Designing a minibinder against a cAMP regulatory protein

How does a small protein grip a surface where oily and charged side chains lie side by side? The target, a cAMP regulatory protein from Betaproteobacteria, offers such a site, made of helices with neighbouring strands and loops. Covering nonpolar groups releases water favorably, but covering a charge is costly unless it finds a partner. The binder is a 64-residue minibinder with two helices joined by a loop.

Target sequence: METVRFLQQQPLFGGVGDAATQAIMQLMRPQEFAAGEVIVHEGDDGDSLFVICSGTVEVLKACPTAADPLGKRIAVLGVGDVFGEMELIDMQHRSASIRTLEPVRVLALDNGSLFRVYESDPPTFTLIVMNLARELSRRLRCIDDLAVRSPGTAAPATSD

Starting binder: SNKERLEMIARQLRKVSSQLDESFEMAINNPDRKEELKEMKEQIRADLEYLMEMVAELLEKERQ

All structures here, and all gains and losses in binding, are computed rather than measured. Each step makes one or two changes to the running best, initially the starting binder, and is compared with it. Changes are always to binder residues.

1. Problem: Is binding predicted to be lost with L20Q + I28V? Solution: Yes, it declines sharply in the prediction. L20, on the first helix, rests against target L136 and L140, while I28 meets target C63, K72 and I74. Glutamine puts a polar amide among leucines, and valine shortens the reach of position 28. No reliable complex emerges, and either change could be responsible. The starting binder remains the running best.

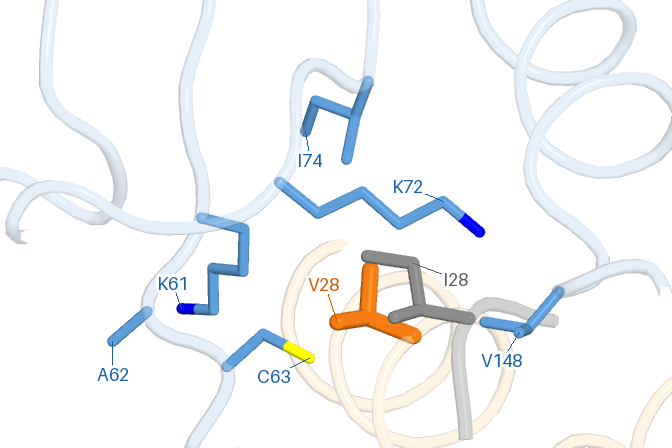
I28V near target K61, C63, K72 and I74, with the old side chain gray, the new one orange and target residues blue. Only one of the repeated predictions is pictured each time, with dashes for its possible hydrogen bonds; some don't hold up in repeat predictions, and the text doesn't count them.

2. Problem: Would S23N + E62V tighten or loosen the modelled grip on the target? Solution: Loosen it greatly. S23 only grazes target I143. E62, near the end of the second helix, lies against target P122 and P123 and hydrogen-bonds to T126. Valine cannot make that bond, which may matter, but the variant's placement is too uncertain to show what either change does. Both are dropped.

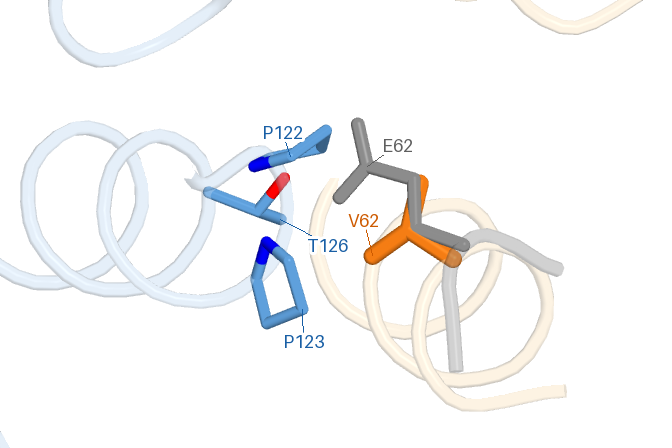
E62V beside target P122, P123 and T126.

3. Problem: Is A27Y + L59F expected to be affinity-enhancing or affinity-reducing? Solution: Expected to be strongly reducing. A27 sits just within reach of target I143 and L146, and L59 fits against target P123, T126 and L127. Two aromatic rings may demand more room than these places offer, although there is no dependable structure to check. Neither is kept.

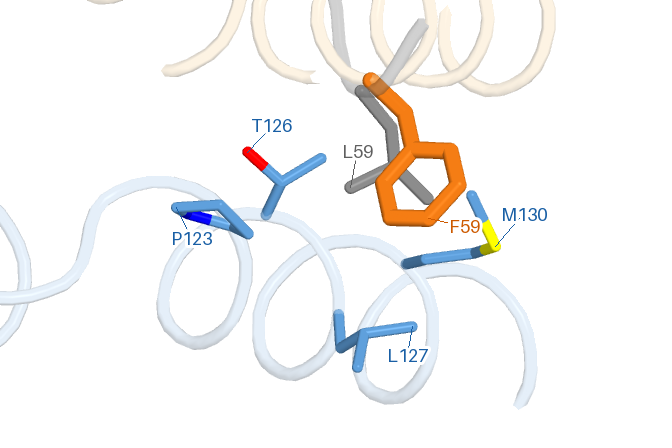
L59F with target P123, T126, L127 and M130.

4. Problem: Is binding predicted to be lost with M52W + R63Y? Solution: Yes, a steep decline is predicted. Both positions are marginal contacts on the second helix, M52 near target M130, A133 and R134, and R63 near target P123 and L127. Rigid rings replace flexible chains, and the binder no longer settles convincingly on the target. A light contact need not mean spare room. The pair is discarded.

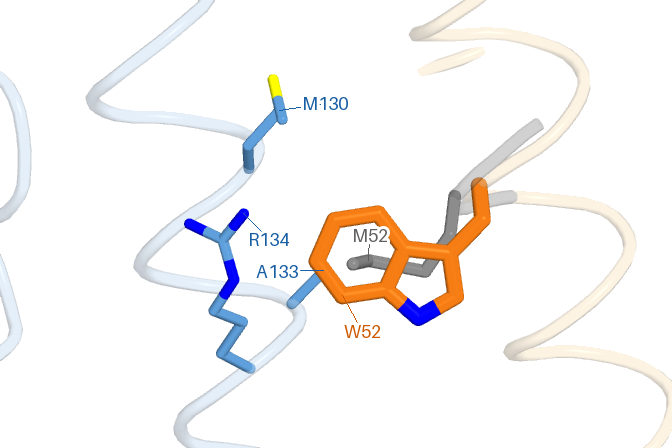
M52W alongside target M130, A133 and R134.

5. Problem: Would L13I + L20R tighten or loosen the computed grip? Solution: Loosen it severely. L13 lies against target M86 and I89, and isoleucine moves its branch closer to the backbone. Arginine brings a charge to where L20 covers target L136 and L140. That seems the harsher change, but with no trustworthy complex and two changes at once, this remains an inference. The running best stands.

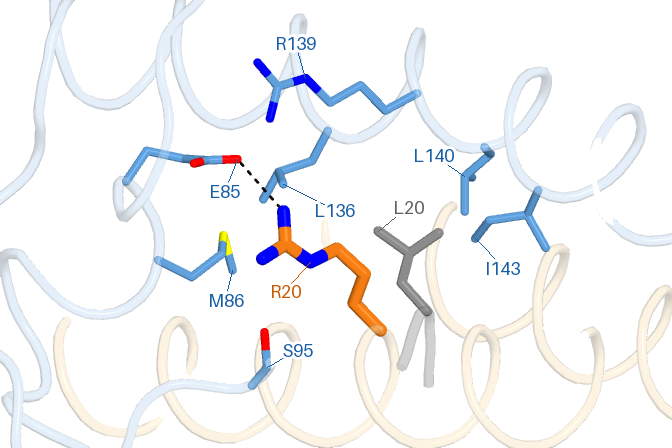
L20R among target M86, L136, R139 and L140.

6. Problem: Is R45V expected to enhance or reduce affinity? Solution: Expected to reduce it greatly. R45, midway along the second helix, touches target L140, and so does valine. Binder L20 even adds a contact with target M86, and F24 with target K61, so the contacts do not explain the loss. Valine's poor fit to helical backbones is one possibility. Arginine stays.

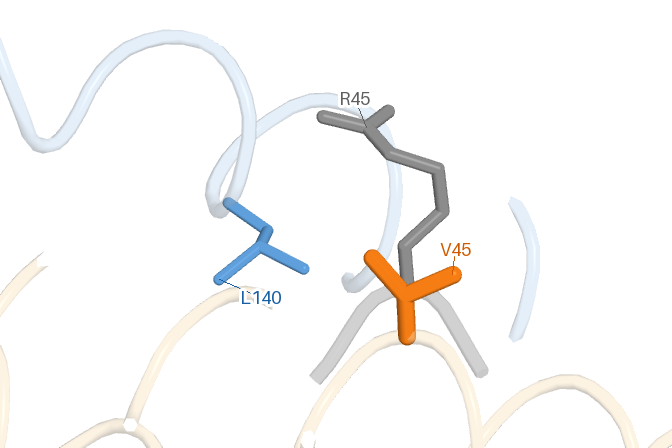
R45V next to target L140.

7. Problem: Is binding predicted to be lost with F24Y + L59F? Solution: Yes, it falls a long way in the prediction. Y24 keeps the phenylalanine's contacts with target I74, I143 and L146 and adds a hydrogen bond to the backbone of target R139. F59 keeps target T126 but trades P123 and L127 for M130. Nearby, binder E62 loses both target P123 and its hydrogen bond to T126. The larger ring may unsettle this end of the helix, though the two changes cannot be separated. Both are set aside.

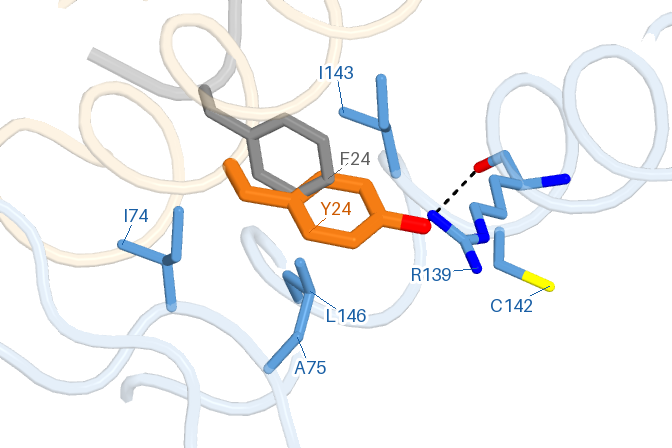
F24Y with target I74, R139, I143 and L146.

8. Problem: Would E25D + L59W tighten or loosen the modelled grip? Solution: Loosen it. E25 lies against target K61, which the shorter aspartate hardly reaches, although binder F24 picks up a contact there. W59 holds target T126 and L127 but gives up P123, as phenylalanine did. Leucine may simply fit this spot better than a ring, but the shortened acid could also explain the result. Neither change is adopted.

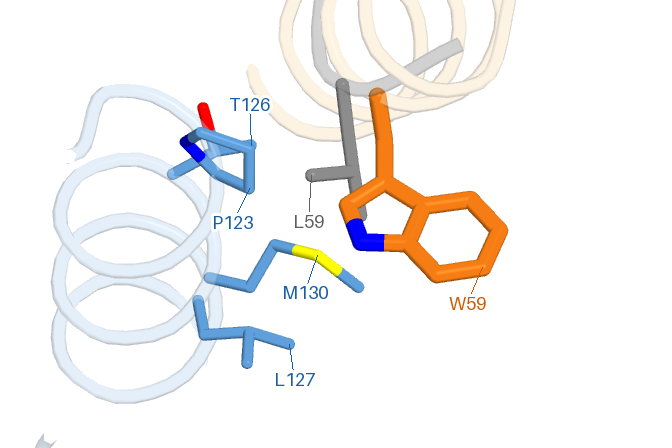
L59W near target P123, T126, L127 and M130.

9. Problem: Is A27Y + R45Y expected to be affinity-enhancing or affinity-reducing? Solution: Expected to be heavily reducing. One tyrosine replaces the small alanine near target I143 and L146, and the other replaces the arginine on target L140. As with the earlier pair containing A27Y, no credible complex forms. Crowding at position 27 is plausible but unproven, since the other change may be harmful too. The starting binder is still the running best.

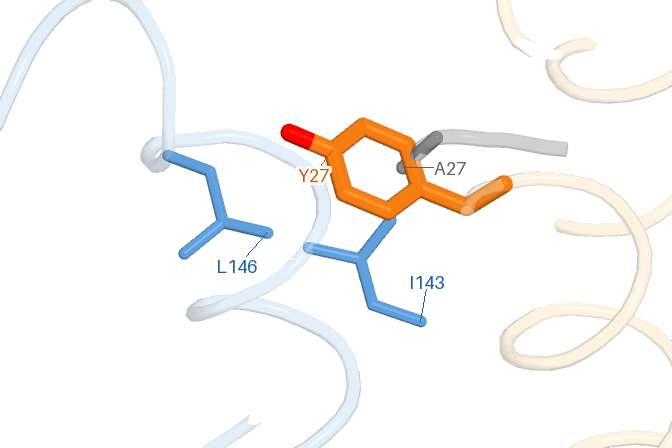
A27Y facing target I143 and L146.

10. Problem: Is binding predicted to be lost with E35A + K38R? Solution: No, a gain is predicted. Both positions lie early in the second helix, and neither touches the target consistently before or after, so contacts offer no explanation. Alanine favors helices and arginine preserves the positive charge, so the pair might steady the binder's own fold. Neither can be credited alone, and both enter the running best.

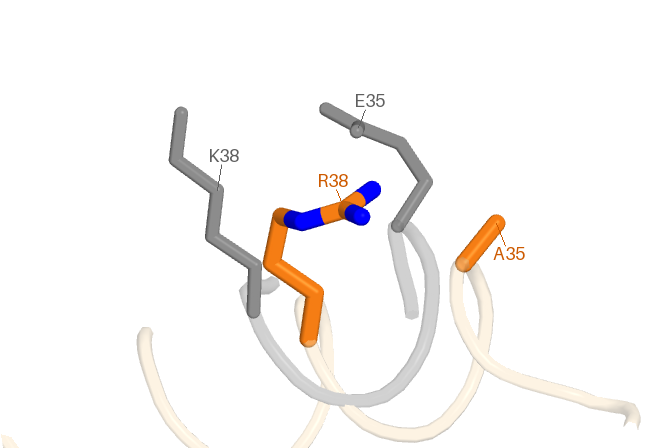
E35A + K38R, with no target residue close enough to be drawn.

11. Problem: Would E62L tighten or loosen the computed grip? Solution: Loosen it. Leucine still lies against target P122 and P123, but it cannot accept the hydrogen bond from target T126. Because this change comes alone, it suggests that the glutamate's polar tip contributes something that nonpolar contact cannot replace. That also fits the earlier pair containing valine here. E62 is retained.

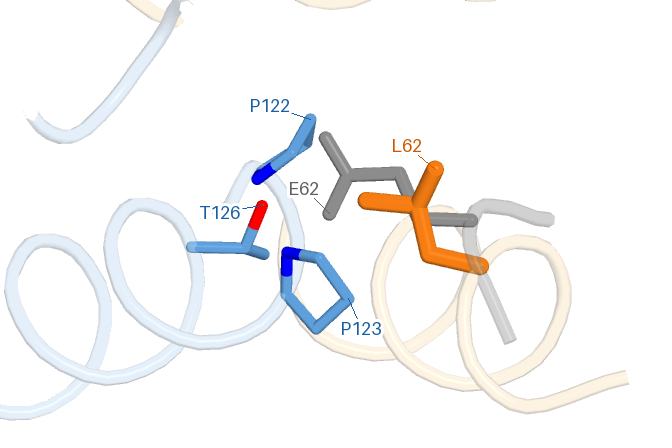
E62L beside target P122, P123 and T126.

12. Problem: Is L20Y + D21E expected to enhance or reduce affinity? Solution: Expected to reduce it sharply. Y20 keeps target L136 and L140 and also reaches R139. E21, though still acidic, loses the aspartate's salt bridge to target K61 and merely brushes target S95. Farther away, binder I28 lets go of target C63 and I74, and L59 of target P123. These scattered losses suggest that the binder shifts, through the bulkier ring, the longer acid or both. The pair is rejected.

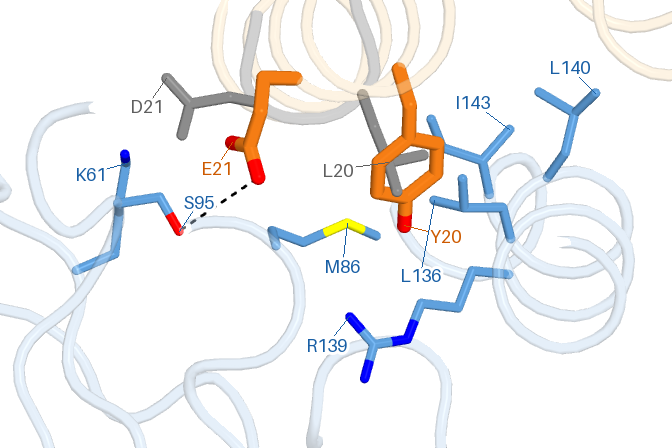
L20Y + D21E with target K61, S95, L136, R139 and L140.

13. Problem: Is binding predicted to be lost with F24Y alone? Solution: Yes, the prediction is a decline. In the running best, F24 contacts target I143 and L146. Tyrosine keeps only L146, and the backbone hydrogen bond of step 7 does not reappear. Binder K3 gains target Y118, and L13 trades target I89 for A133 and L136, while target K61 loses both its salt bridge with D21 and its contact with I28. The hydroxyl seems hard to accommodate without disturbing other contacts, so phenylalanine stays.

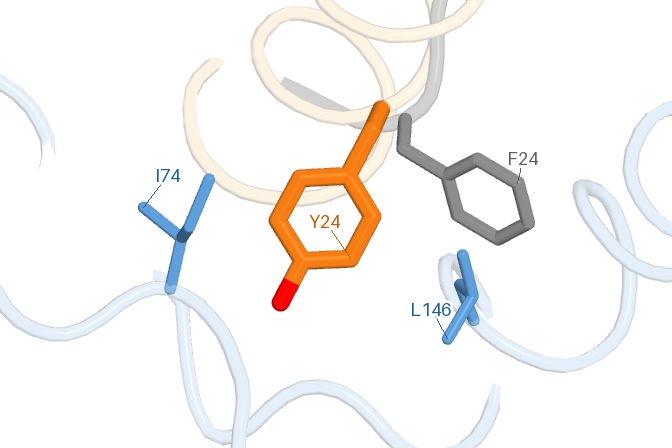
F24Y near target I74 and L146, with the old binder laid onto the new pose.

14. Problem: Would L6W tighten or loosen the modelled grip? Solution: Neither, likely. L6, near the start of the first helix, rests on target Y118 and F125. Tryptophan keeps both and extends to target T126 and V129, and binder V55 also gains T126. There appears to be room for a large ring here, but the extra contact brings no clear predicted benefit. The running best keeps leucine.

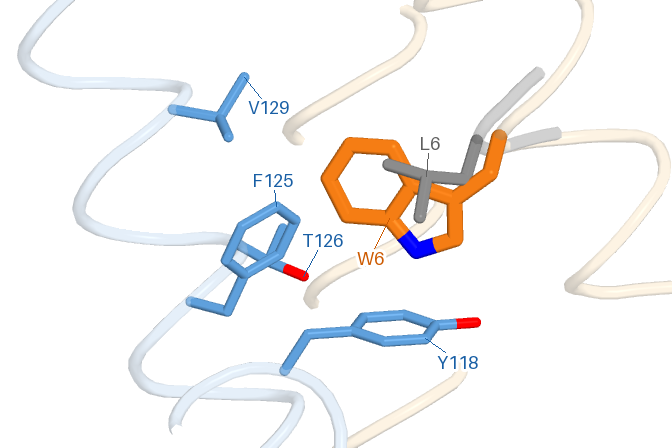
L6W against target Y118, F125, T126 and V129.

15. Problem: Is L13A expected to be affinity-enhancing or affinity-reducing? Solution: Expected to be reducing. Alanine still touches target I89, as leucine does, while binder M52 loses target M130. Removing three carbons probably leaves the nonpolar surface around position 13 less well covered, even though the direct partner is the same. The change is not taken up.

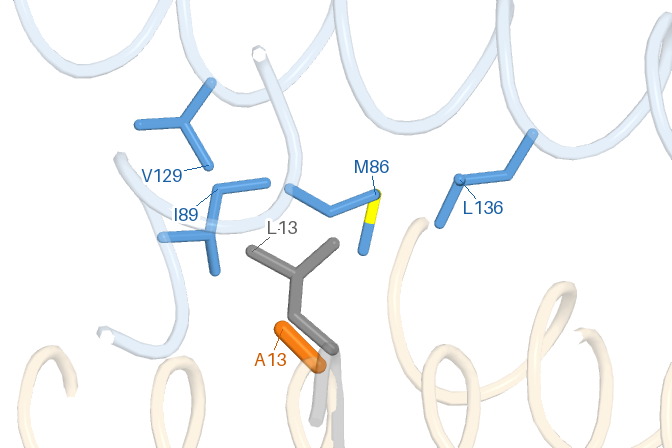
L13A among target M86, I89, V129 and L136.

16. Problem: Is binding predicted to be lost with L13F? Solution: No, it is predicted to improve. Where leucine in the running best reaches only target I89, phenylalanine meets M86, I89, L132 and L136, and neighbouring binder R14 adds a contact with target Q92. The ring appears to fill a hydrophobic hollow that leucine fills partly and alanine hardly at all. L13F joins E35A + K38R in the running best.

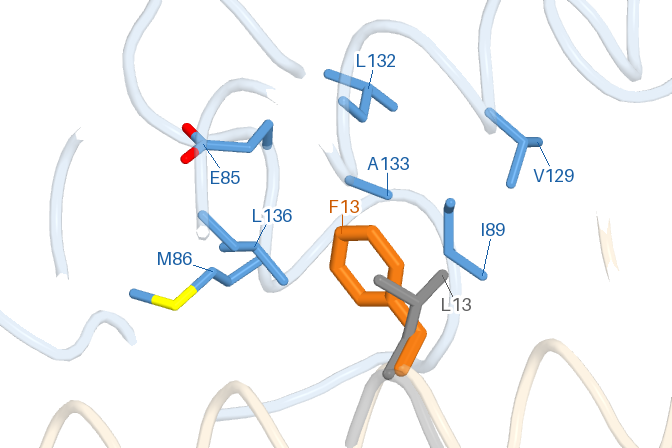
L13F with target M86, I89, L132 and L136.

17. Problem: Would L20R alone tighten or loosen the computed grip? Solution: Loosen it drastically. L20 now lies against target L136, R139 and L140. Arginine keeps L136 and reaches M86, but loses L140 and places its positive charge near that of R139. Binder V16, F24 and K41 lose their contacts with target L136, R139 and L140, respectively. Repulsion probably adds to a more general cost, since glutamine and tyrosine also bring polar groups here and appear only in variants that fare badly. Leucine stays.

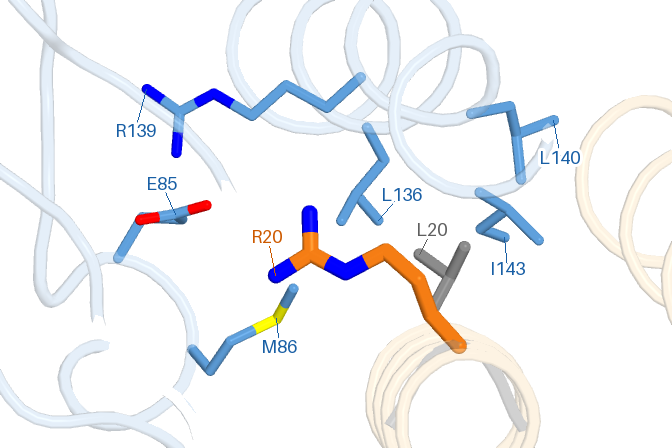
L20R near target M86, L136, R139 and L140.

18. Problem: Is S17N expected to enhance or reduce affinity? Solution: Expected to do neither. Serine and asparagine both touch target M86 from the first helix. Binder F13 gains target V129 and A133, while F24 loses target R139. The position seems to tolerate either small polar side chain, and the running best keeps serine.

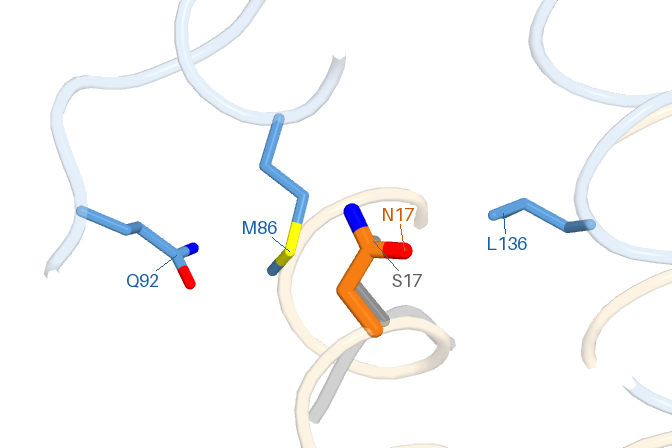
S17N beside target M86, Q92 and L136.

19. Problem: Is binding predicted to be lost with K41A + M52F? Solution: Yes, it weakens in the prediction. K41 lays its chain across target L140 and I143 and forms a salt bridge with D144, and alanine scarcely reaches any of them. F52 adds target M130 to methionine's contacts with A133 and R134. Binder S23 gains target I143, and K34 gains target A147 and a hydrogen bond to the L146 backbone, while L48 loses target A133. Removing the lysine is the likelier cause, though it is not isolated. Neither change is kept.

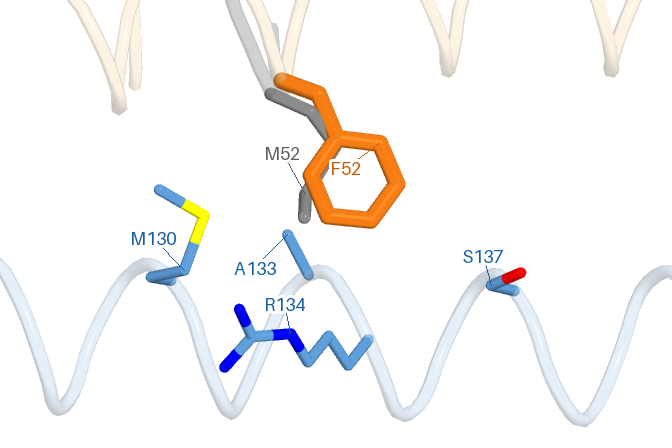
M52F alongside target M130, A133, R134 and S137.

The best design overall is that of step 16, carrying L13F + E35A + K38R. It is predicted to bind far better than the starting binder, and its interface is modelled with confidence.

Final binder: SNKERLEMIARQFRKVSSQLDESFEMAINNPDRKAELREMKEQIRADLEYLMEMVAELLEKERQ

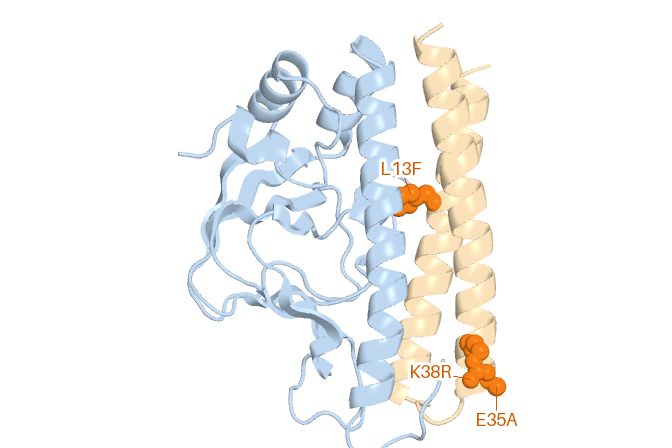
The whole final complex, with the target pale blue, the binder pale orange and the side chains that differ from the start as orange spheres.

What does this target want from a binder? The predictions favor a nonpolar core along the first helix: phenylalanine at 13 against target M86, I89, L132 and L136, leucine at 20 against target L136 and L140, and phenylalanine at 24 against target I74, I143 and L146. Binder L6 and I28 flank this core, and L48, V55 and L59 continue the nonpolar face on the second helix. Around it, the favored design pairs binder R14 with target D90, D21 with target K61, K41 with target D144, and E62 with target T126. Of these polar residues, only E62 is tested alone. Away from the interface, the predictions favor A35 and R38 together.

They disfavor a positive charge at 20, a hydroxyl on the ring at 24, alanine at 13, valine at 45 and a nonpolar replacement at 62. Aromatic rings at 27, 52 and 59 look unpromising, though that evidence comes only from paired changes. Positions 6 and 17 allow some freedom. Added bulk is favored where it appears to fill a nonpolar hollow, as at 13, but more contact alone does not guarantee better predicted binding.